A glycine marks the corner of this site, where one helix ends and a short loop leads into the next. Lacking a side chain, it leaves the backbone at the turn unusually open. The target is prophage P1 protein 12, a phage transcription regulator from Lactobacillales, and the sequence here may be only one domain of it.

The target sequence is: MTYTLRIRELRQKLGLSQSALADKSGVPQTTISAIESGTNLTYETAKKLARALGVSTDELSVEVTE

The starting binder, an antibody Fv, is: VH: EVQLLESGGRLVQPGGSLTLSCAASGFTFSKSNMSWLRQAPGKGLEWVSGILGDGGLTYYAASVKGRFTISRDNSKNTLYLQMNSLTADDTAVYYCAKGLWDDDGAEPFDYWGQGTLVTVSS VL: DIQMTQSPSTLSASVGDRVNITCRASQSVFKSLAWYQQKPGKAPKFLMYKASNLATGVPSRFSGSGSGTEFTLTISSLQPDDFATYYCQHYLQAPTTFGQGTKVEIK

Predicted structure:
Amino acid sequence: MTYTLRIRELRQKLGLSQSALADKSGVPQTTISAIESGTNLTYETAKKLARALGVSTDELSVEVTE
Amino acid sequence: EVQLLESGGRLVQPGGSLTLSCAASGFTFSKSNMSWLRQAPGKGLEWVSGILGDGGLTYYAASVKGRFTISRDNSKNTLYLQMNSLTADDTAVYYCAKGLWDDDGAEPFDYWGQGTLVTVSS
Amino acid sequence: DIQMTQSPSTLSASVGDRVNITCRASQSVFKSLAWYQQKPGKAPKFLMYKASNLATGVPSRFSGSGSGTEFTLTISSLQPDDFATYYCQHYLQAPTTFGQGTKVEIK
């Protein structure tokens, strides 16, 4: 099974730009852009993004069946 | 060379409907978020509605939700606002505006059209 | 929703004066704050984003400061072209909202 990160979906649902999420989370905008394009994220980055998005870290990912 | 040109503003009766259009040129329309904003005579600016570059999500101010529908046709480089159930509180100059970034979400507006006047009066 | 409040509502000044306009947010918007200039009968003109970054073509006499809930637009030496109404906008998240405006008038 593969995982697809929901960060873009959650960010867009809140009406946040990547820049606004960067400001709110303390994660660099370039890091957010890379994560939304498929780059792995660290647990520390996941916590910062989850807090800024108002969700748990488990809610950042979706299980995808190929 | 970015240009935004609104049209369709006119006098309408309360309860009436109206569609505004905005013709866009000079940028990659499909990659830019677009918004409608308005300004009642002698008043400040109010954001009305926004739409993502691909049309995937739409956003509305509480004052217009359920009555207004934003849409876009990326093949025609055109933004639309369908306005229903109009009241006197909807009287304003309506502006089409381009989001600053090729990013999704709320953002500042770097280019604005000249505006089109909508008057709702009995 | 996040409310934006500007002060003063109207400001009378002379050419050459230093002008400060304040914008307050009802909750933190971090640095997601823009400024606009509008002259009568014209569309708003984009001045500034991220609280302090000037838009292209904006003269260096314009500057911005602040983060969180309080922001200031400063015009270091007012010029004739600067008599206008100024609006702040938060763009942290939808719905984005504007301050009520500050009109800068000739004294």

All structures and binding effects here are computed, not measured, and may be mistaken. Residues are numbered sequentially along each chain, not by an antibody convention. Each round is made from and compared with the incumbent, the best design so far. The first incumbent is the starting antibody, which has no reliable modelled position on the target.

## Round 1: Tyrosine and lysine

Heavy-chain Leu57 to Tyr, in CDR-H2, is paired with light-chain Leu92 to Lys, in CDR-L3. Neither leucine has a known contact yet.

This variant is predicted to be less able to bind the target. It also lacks a dependable placement, so nothing shows whether the added ring or the positive charge is responsible. Both swaps are dropped.

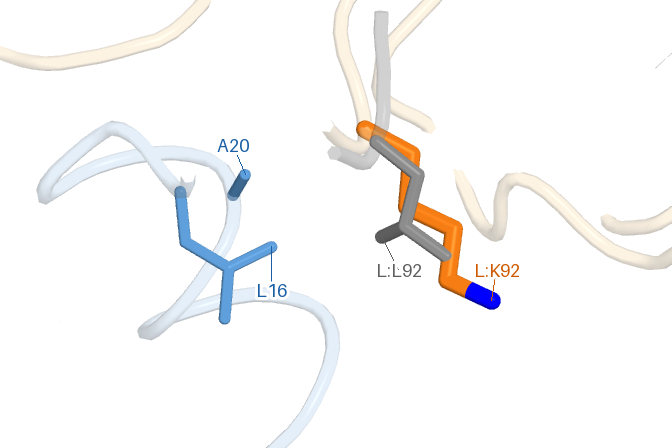
Light-chain Leu92 to Lys is shown with the target's Leu16 and Ala20, the old side chain in gray, the new one in orange and the target's residues in blue. Dashes in these pictures mark polar contacts in a single prediction; the text counts only contacts that most of the models share.

## Round 2: Threonine and tryptophan

Heavy-chain Tyr59 to Thr removes a ring from CDR-H2, while light-chain Leu92 to Trp adds one to CDR-L3. The partners of both old residues are unknown.

Predicted binding deteriorates against the incumbent. The model again finds no convincing fit, leaving no contacts to explain the decline, and the starting design stays.

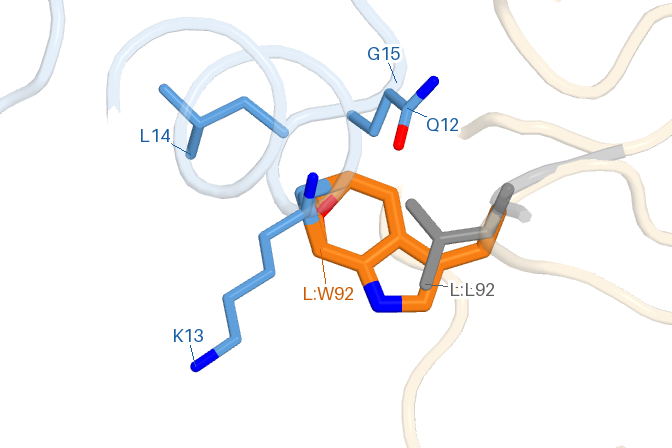
Light-chain Leu92 to Trp is shown with the target's Gln12, Lys13, Leu14 and Gly15, the old binder overlaid on the new pose.

## Round 3: Two light-chain loops

Light-chain Phe30 to Leu, in CDR-L1, accompanies light-chain Leu92 to Tyr. One loop gives up an aromatic ring and the other gains one, at positions with no established contacts.

With these swaps in place, computed binding is weaker than the incumbent's. The antibody's position remains uncertain, so the cause is unclear. Neither swap is kept.

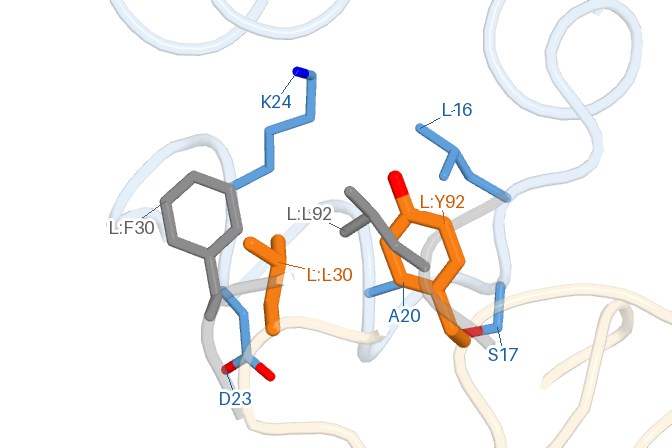
Light-chain Leu92 to Tyr and Phe30 to Leu appear with the target's Leu16, Ser17, Ala20, Asp23 and Lys24.

## Round 4: A longer acid

Heavy-chain Asp103 to Glu lengthens a CDR-H3 side chain by one methylene while preserving its charge. The aspartate has no identifiable partner.

What this swap does, in the model, is boost binding. A credible complex emerges, in which the glutamate lies against the target's Ser17 and hydrogen-bonds to it. The extra reach plausibly helps the carboxylate meet that loop serine in this design. The variant becomes the incumbent, and its contacts can now be read.

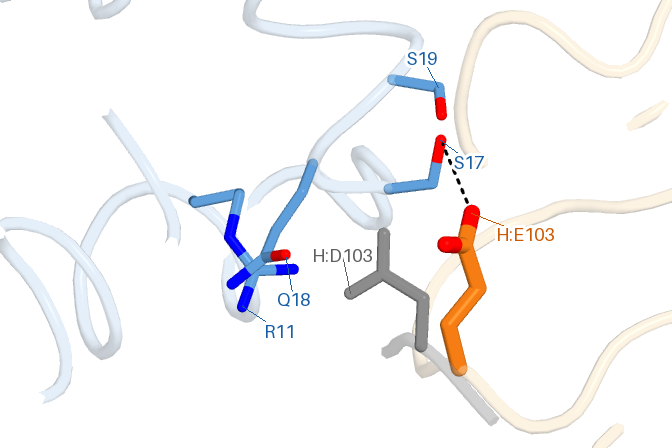
Heavy-chain Asp103 to Glu is shown with the target's Arg11, Ser17, Gln18 and Ser19.

## Round 5: Tyrosine and tryptophan

The swaps are light-chain Phe30 to Tyr and light-chain Ala94 to Trp. The phenylalanine rests against the target's Asp23 and Lys24 in the second helix of the site. The alanine, in CDR-L3, forms a main-chain hydrogen bond with the backbone of the target's Leu14.

Given both swaps, the antibody is expected to bind worse. The complex is no longer well defined. A rigid indole might crowd the close backbone pairing, or the added hydroxyl might fit poorly against the helix, but the pair cannot separate these possibilities. The incumbent stands.

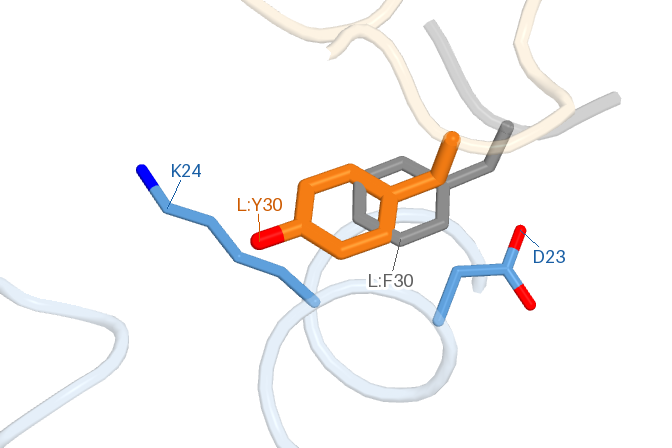
Light-chain Phe30 to Tyr appears with the target's Asp23 and Lys24.

## Round 6: Lysine and leucine

Heavy-chain Glu103 to Lys reverses the charge of the residue bonded to the target's Ser17. Light-chain Gln93 to Leu replaces a CDR-L3 amide side chain that leans on the target's Leu16.

The predicted verdict is far worse, and no trustworthy complex remains. Lysine cannot accept a hydrogen bond as glutamate does, while leucine branches earlier than glutamine and has no polar tip. Either difference could matter, and both swaps are discarded.

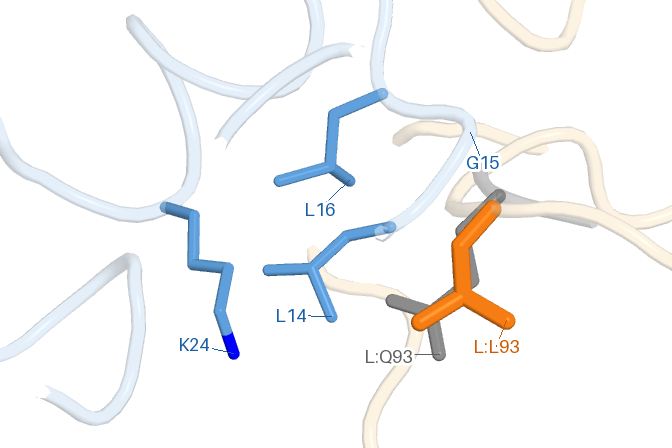
Light-chain Gln93 to Leu is shown with the target's Leu14, Gly15, Leu16 and Lys24.

## Round 7: Leucine and tyrosine

Heavy-chain Glu103 to Leu comes with light-chain Leu92 to Tyr. The glutamate bonds to the target's Ser17, whereas the leucine only grazes the target's Gly15, Leu16 and Ala20.

This variant is thought to be much less able to bind, and the model cannot place it securely. Leucine offers the serine no hydrogen bond, and tyrosine may be too large for its position. Either could account for the loss, and the incumbent is unchanged.

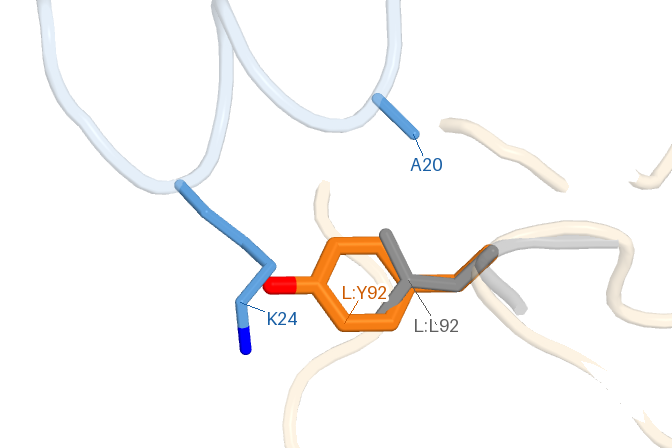
Light-chain Leu92 to Tyr appears with the target's Ala20 and Lys24, the variant overlaid on the earlier design's pose.

## Round 8: Moving a glycine

Heavy-chain Gly105 to Asn adds a side chain where CDR-H3 skims the target's Gly15, Leu16 and Ser17. Light-chain Phe30 to Gly removes the ring lying against the target's Asp23 and Lys24.

Computed binding deteriorates sharply, and the placement becomes unreliable. Glycine may let CDR-H3 bend close to the target's loop, while the phenylalanine probably supplies useful buried surface. This pair risks both advantages at once and is set aside.

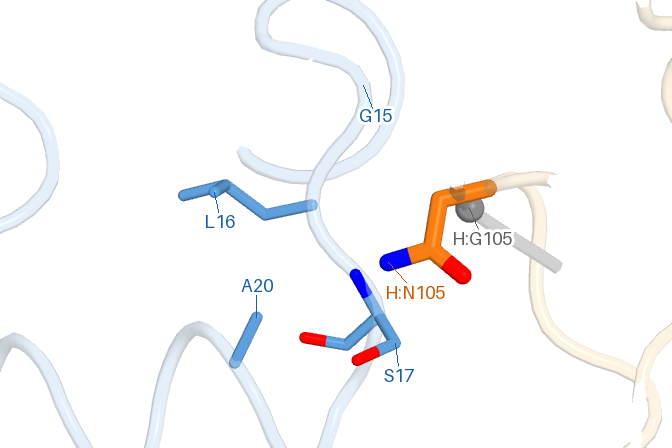
Heavy-chain Gly105 to Asn is shown with the target's Gly15, Leu16, Ser17 and Ala20.

## Round 9: CDR-H2 and CDR-L3

Heavy-chain Leu52 to Tyr enlarges a CDR-H2 residue that brushes the target's Gln12. Light-chain Gln93 to Lys puts a charge on the residue beside the target's Leu16.

With these swaps in place, predicted binding is much weaker. No clear binding geometry survives. The ring may be crowded, or the lysine may be unwelcome near a site already carrying arginine and lysine. The incumbent keeps both original residues.

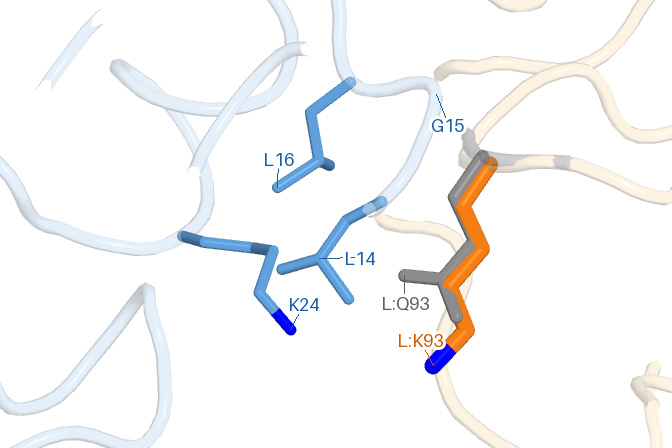
Light-chain Gln93 to Lys appears with the target's Leu14, Gly15, Leu16 and Lys24, the variant overlaid on the earlier design's pose.

## Round 10: Histidine in CDR-H2

Heavy-chain Leu57 to His is made alone. The leucine sits against the target's Gln12, near the end of the first helix of the site.

The swap leaves modelled binding essentially as it was. Histidine keeps the contact with the target's Gln12 and adds a hydrogen bond, and heavy-chain Leu52 now settles against the same glutamine. An exposed hydrogen bond often just replaces one to water, which may explain the lack of gain. Leucine is retained.

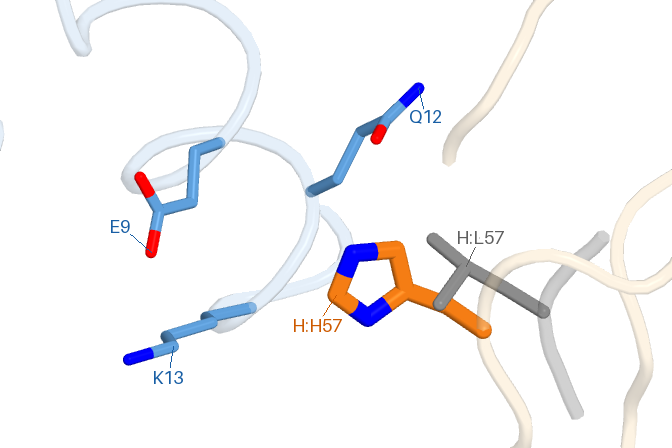
Heavy-chain Leu57 to His is shown with the target's Glu9, Gln12 and Lys13.

## Round 11: Methionine and valine

Heavy-chain Asp104 to Met is combined with light-chain Leu92 to Val. The aspartate, in CDR-H3, forms a salt bridge with the target's Arg11 and both touches and hydrogen-bonds to the target's Gln12. The leucine lightly meets the target's Gly15, Leu16 and Ala20.

Given this pair, the antibody will likely bind far worse. Its position is no longer dependable. Methionine cannot form the salt bridge, which is the more obvious suspect, although the shorter valine could contribute. Neither swap goes forward.

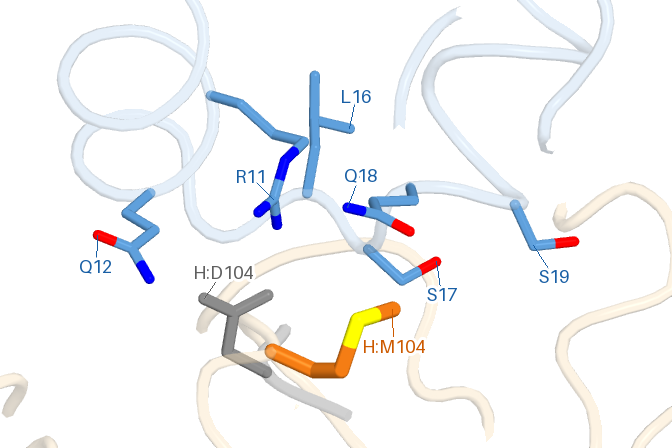
Heavy-chain Asp104 to Met appears with the target's Arg11, Gln12, Leu16, Ser17, Gln18 and Ser19.

## Round 12: Two branched side chains

Heavy-chain Tyr59 to Thr accompanies light-chain Leu92 to Val. The tyrosine hydrogen-bonds to the backbone of the target's Gln12 and lies over the target's Gly15. The leucine is in slight contact with the target's loop and Ala20.

The computed call is far worse, with no settled complex. Threonine has a hydroxyl but probably lacks the reach to use it here, and it has no flat face to cover the glycine. Valine's share is unknown, and the incumbent remains.

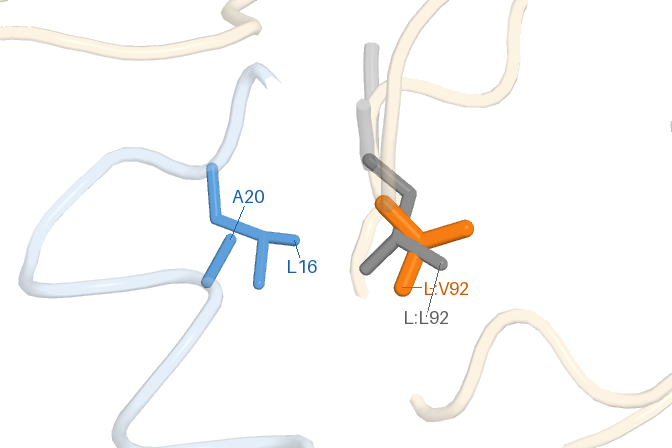
Light-chain Leu92 to Val is shown with the target's Leu16 and Ala20.

## Round 13: Leucine in CDR-H3

Heavy-chain Asp104 to Leu is the only swap. It replaces the carboxylate that engages the target's Arg11 and Gln12 with a hydrocarbon of similar branching.

This variant is predicted to be far less able to bind, and it has no reliable placement. Here the loss belongs to a single position. Because the shapes are roughly alike, charge and hydrogen bonding are probably what the aspartate contributes. It stays.

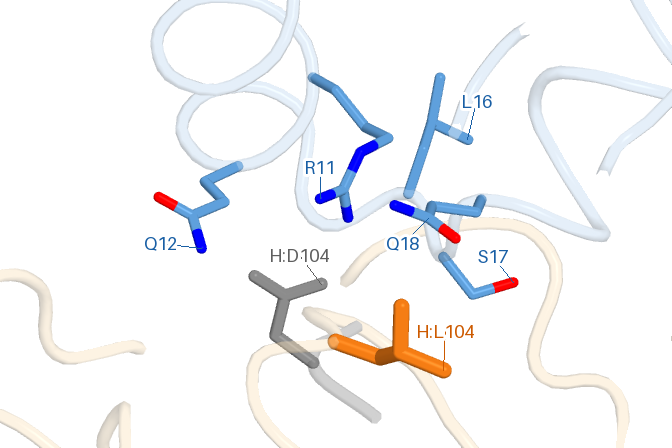
Heavy-chain Asp104 to Leu appears with the target's Arg11, Gln12, Leu16, Ser17 and Gln18.

## Round 14: Tyrosine in CDR-L3

Light-chain Gln93 to Tyr is also made alone. The glutamine's contact is with the target's Leu16.

Modelled binding falls steeply against the incumbent, and the complex loses definition. Leucine and lysine also fared badly here, though each had a companion swap. Glutamine's slender, neutral, polar side chain may suit the space or support the loop's shape, but its contact with the target does not fully explain the preference. It is kept.

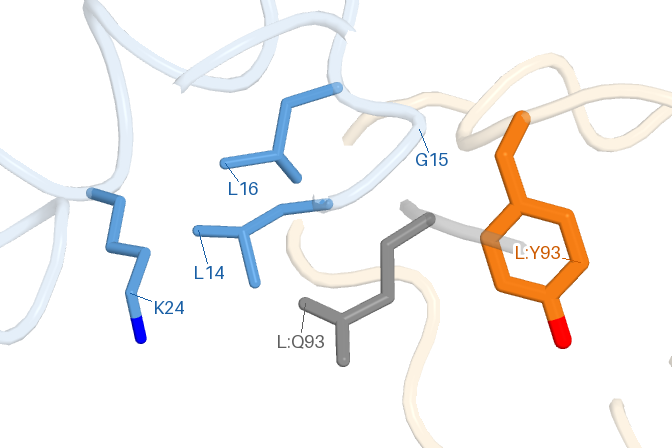
Light-chain Gln93 to Tyr is shown with the target's Leu14, Gly15, Leu16 and Lys24.

## Round 15: Glutamine and serine

Heavy-chain Asp104 to Gln is paired with light-chain Ala94 to Ser. The aspartate engages the target's Arg11 and Gln12, and the alanine bonds through its backbone to the target's Leu14.

With both in place, binding is expected to be much weaker. The model gives no dependable arrangement. Glutamine can hydrogen-bond but is longer and uncharged, so the result fits a need for the acid, as with methionine and leucine. Serine's effect cannot be separated out, and the pair is dropped.

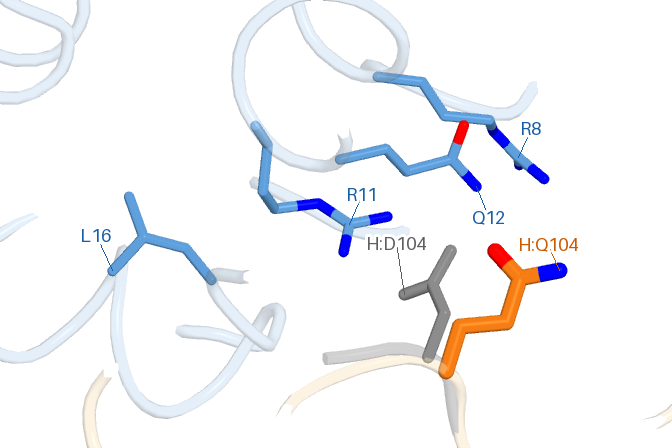
Heavy-chain Asp104 to Gln appears with the target's Arg8, Arg11, Gln12 and Leu16, the variant overlaid on the earlier design's pose.

## Round 16: Tyrosine and serine

Light-chain Ser32 to Tyr, in CDR-L1, joins light-chain Ala94 to Ser. The old serine just reaches the target's Asp23, and the alanine makes the backbone bond to the target's Leu14.

What this pair does is boost predicted binding greatly. The tyrosine lies along the target's Ser19, Ala20 and Asp23, hydrogen-bonding to the backbone of the first two and to the aspartate. Light-chain Ser94 simply preserves the backbone bond. The contacts suggest that the tyrosine drives the gain by spanning a gap, although no variant tests it alone. Both swaps enter the new incumbent.

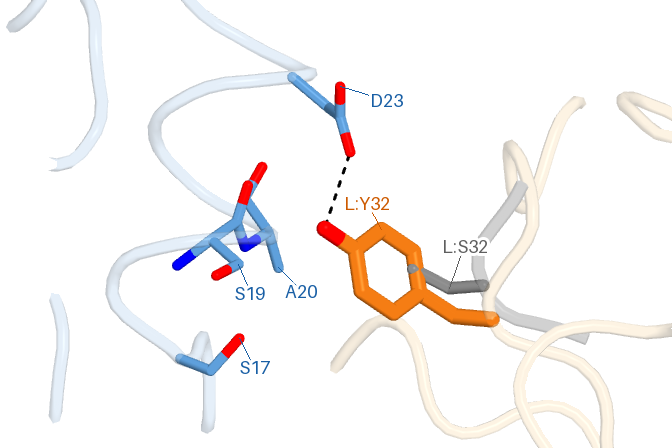
Light-chain Ser32 to Tyr is shown with the target's Ser17, Ser19, Ala20 and Asp23.

## Round 17: Aspartate and methionine

Heavy-chain Glu103 to Asp restores the starting residue, and light-chain Ser94 to Met lengthens the CDR-L3 side chain. In this incumbent the glutamate only grazes the target's Ser17, while the serine keeps its backbone bond to the target's Leu14.

Given these swaps, the antibody is predicted to bind better. Methionine retains the backbone bond and adds contact with the target's Gly15, perhaps because its flexible chain can drape over the corner where tryptophan might not. The aspartate likewise only grazes the serine, suggesting that glutamate's reach is no longer needed. The swaps are not tested separately, and both are kept.

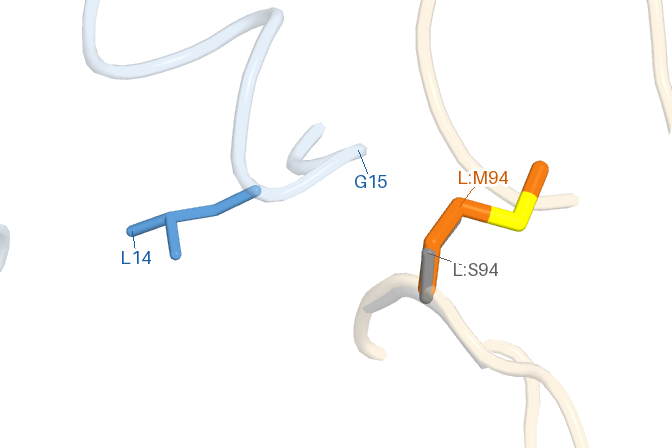
Light-chain Ser94 to Met appears with the target's Leu14 and Gly15.

## The resulting antibody

The best design overall is the round 17 variant: VH: EVQLLESGGRLVQPGGSLTLSCAASGFTFSKSNMSWLRQAPGKGLEWVSGILGDGGLTYYAASVKGRFTISRDNSKNTLYLQMNSLTADDTAVYYCAKGLWDDDGAEPFDYWGQGTLVTVSS VL: DIQMTQSPSTLSASVGDRVNITCRASQSVFKYLAWYQQKPGKAPKFLMYKASNLATGVPSRFSGSGSGTEFTLTISSLQPDDFATYYCQHYLQMPTTFGQGTKVEIK

It differs from the start only by light-chain Ser32 to Tyr and light-chain Ala94 to Met. Its predicted binding is far better, and its modelled interface is well defined.

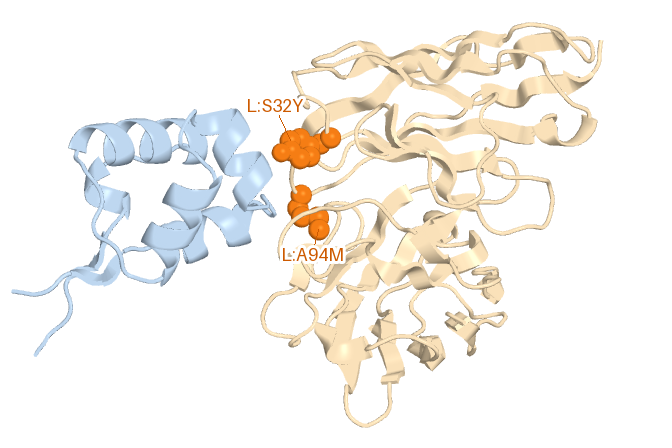
The whole final complex is shown with the target in pale blue, the binder in pale orange and the side chains that differ from the start as orange spheres.

## What this target asks of a binder

The predictions favor a binder that holds both helices and the corner between them. At the first helix, they favor an acid at heavy-chain 104, where aspartate pairs with the target's Arg11 and Gln12. Heavy-chain Leu57 and Tyr59 also meet that glutamine, and histidine serves about as well as the leucine.

At the corner, backbone meets backbone: heavy-chain Ala106 bonds to the target's Gly15, and light-chain Met94 to the target's Leu14. The heavy-chain Tyr59 ring and the flexible methionine cover the glycine, while light-chain Leu92 and Gln93 rest against the target's Leu16. At the second helix, the favored side chains are aromatic, with light-chain Phe30 against the target's Asp23 and Lys24, and light-chain Tyr32 offering both a ring and a hydroxyl to the stretch from Ser19 to Asp23.

The clearest things to avoid are removing the acid at heavy-chain 104 and putting tyrosine at light-chain 93. Evidence from paired swaps, which is less certain, also discourages shrinking heavy-chain Tyr59 or light-chain Phe30, enlarging heavy-chain Leu52 or Gly105, replacing light-chain Leu92, putting tryptophan at light-chain 94, and giving up an acidic side chain at heavy-chain 103.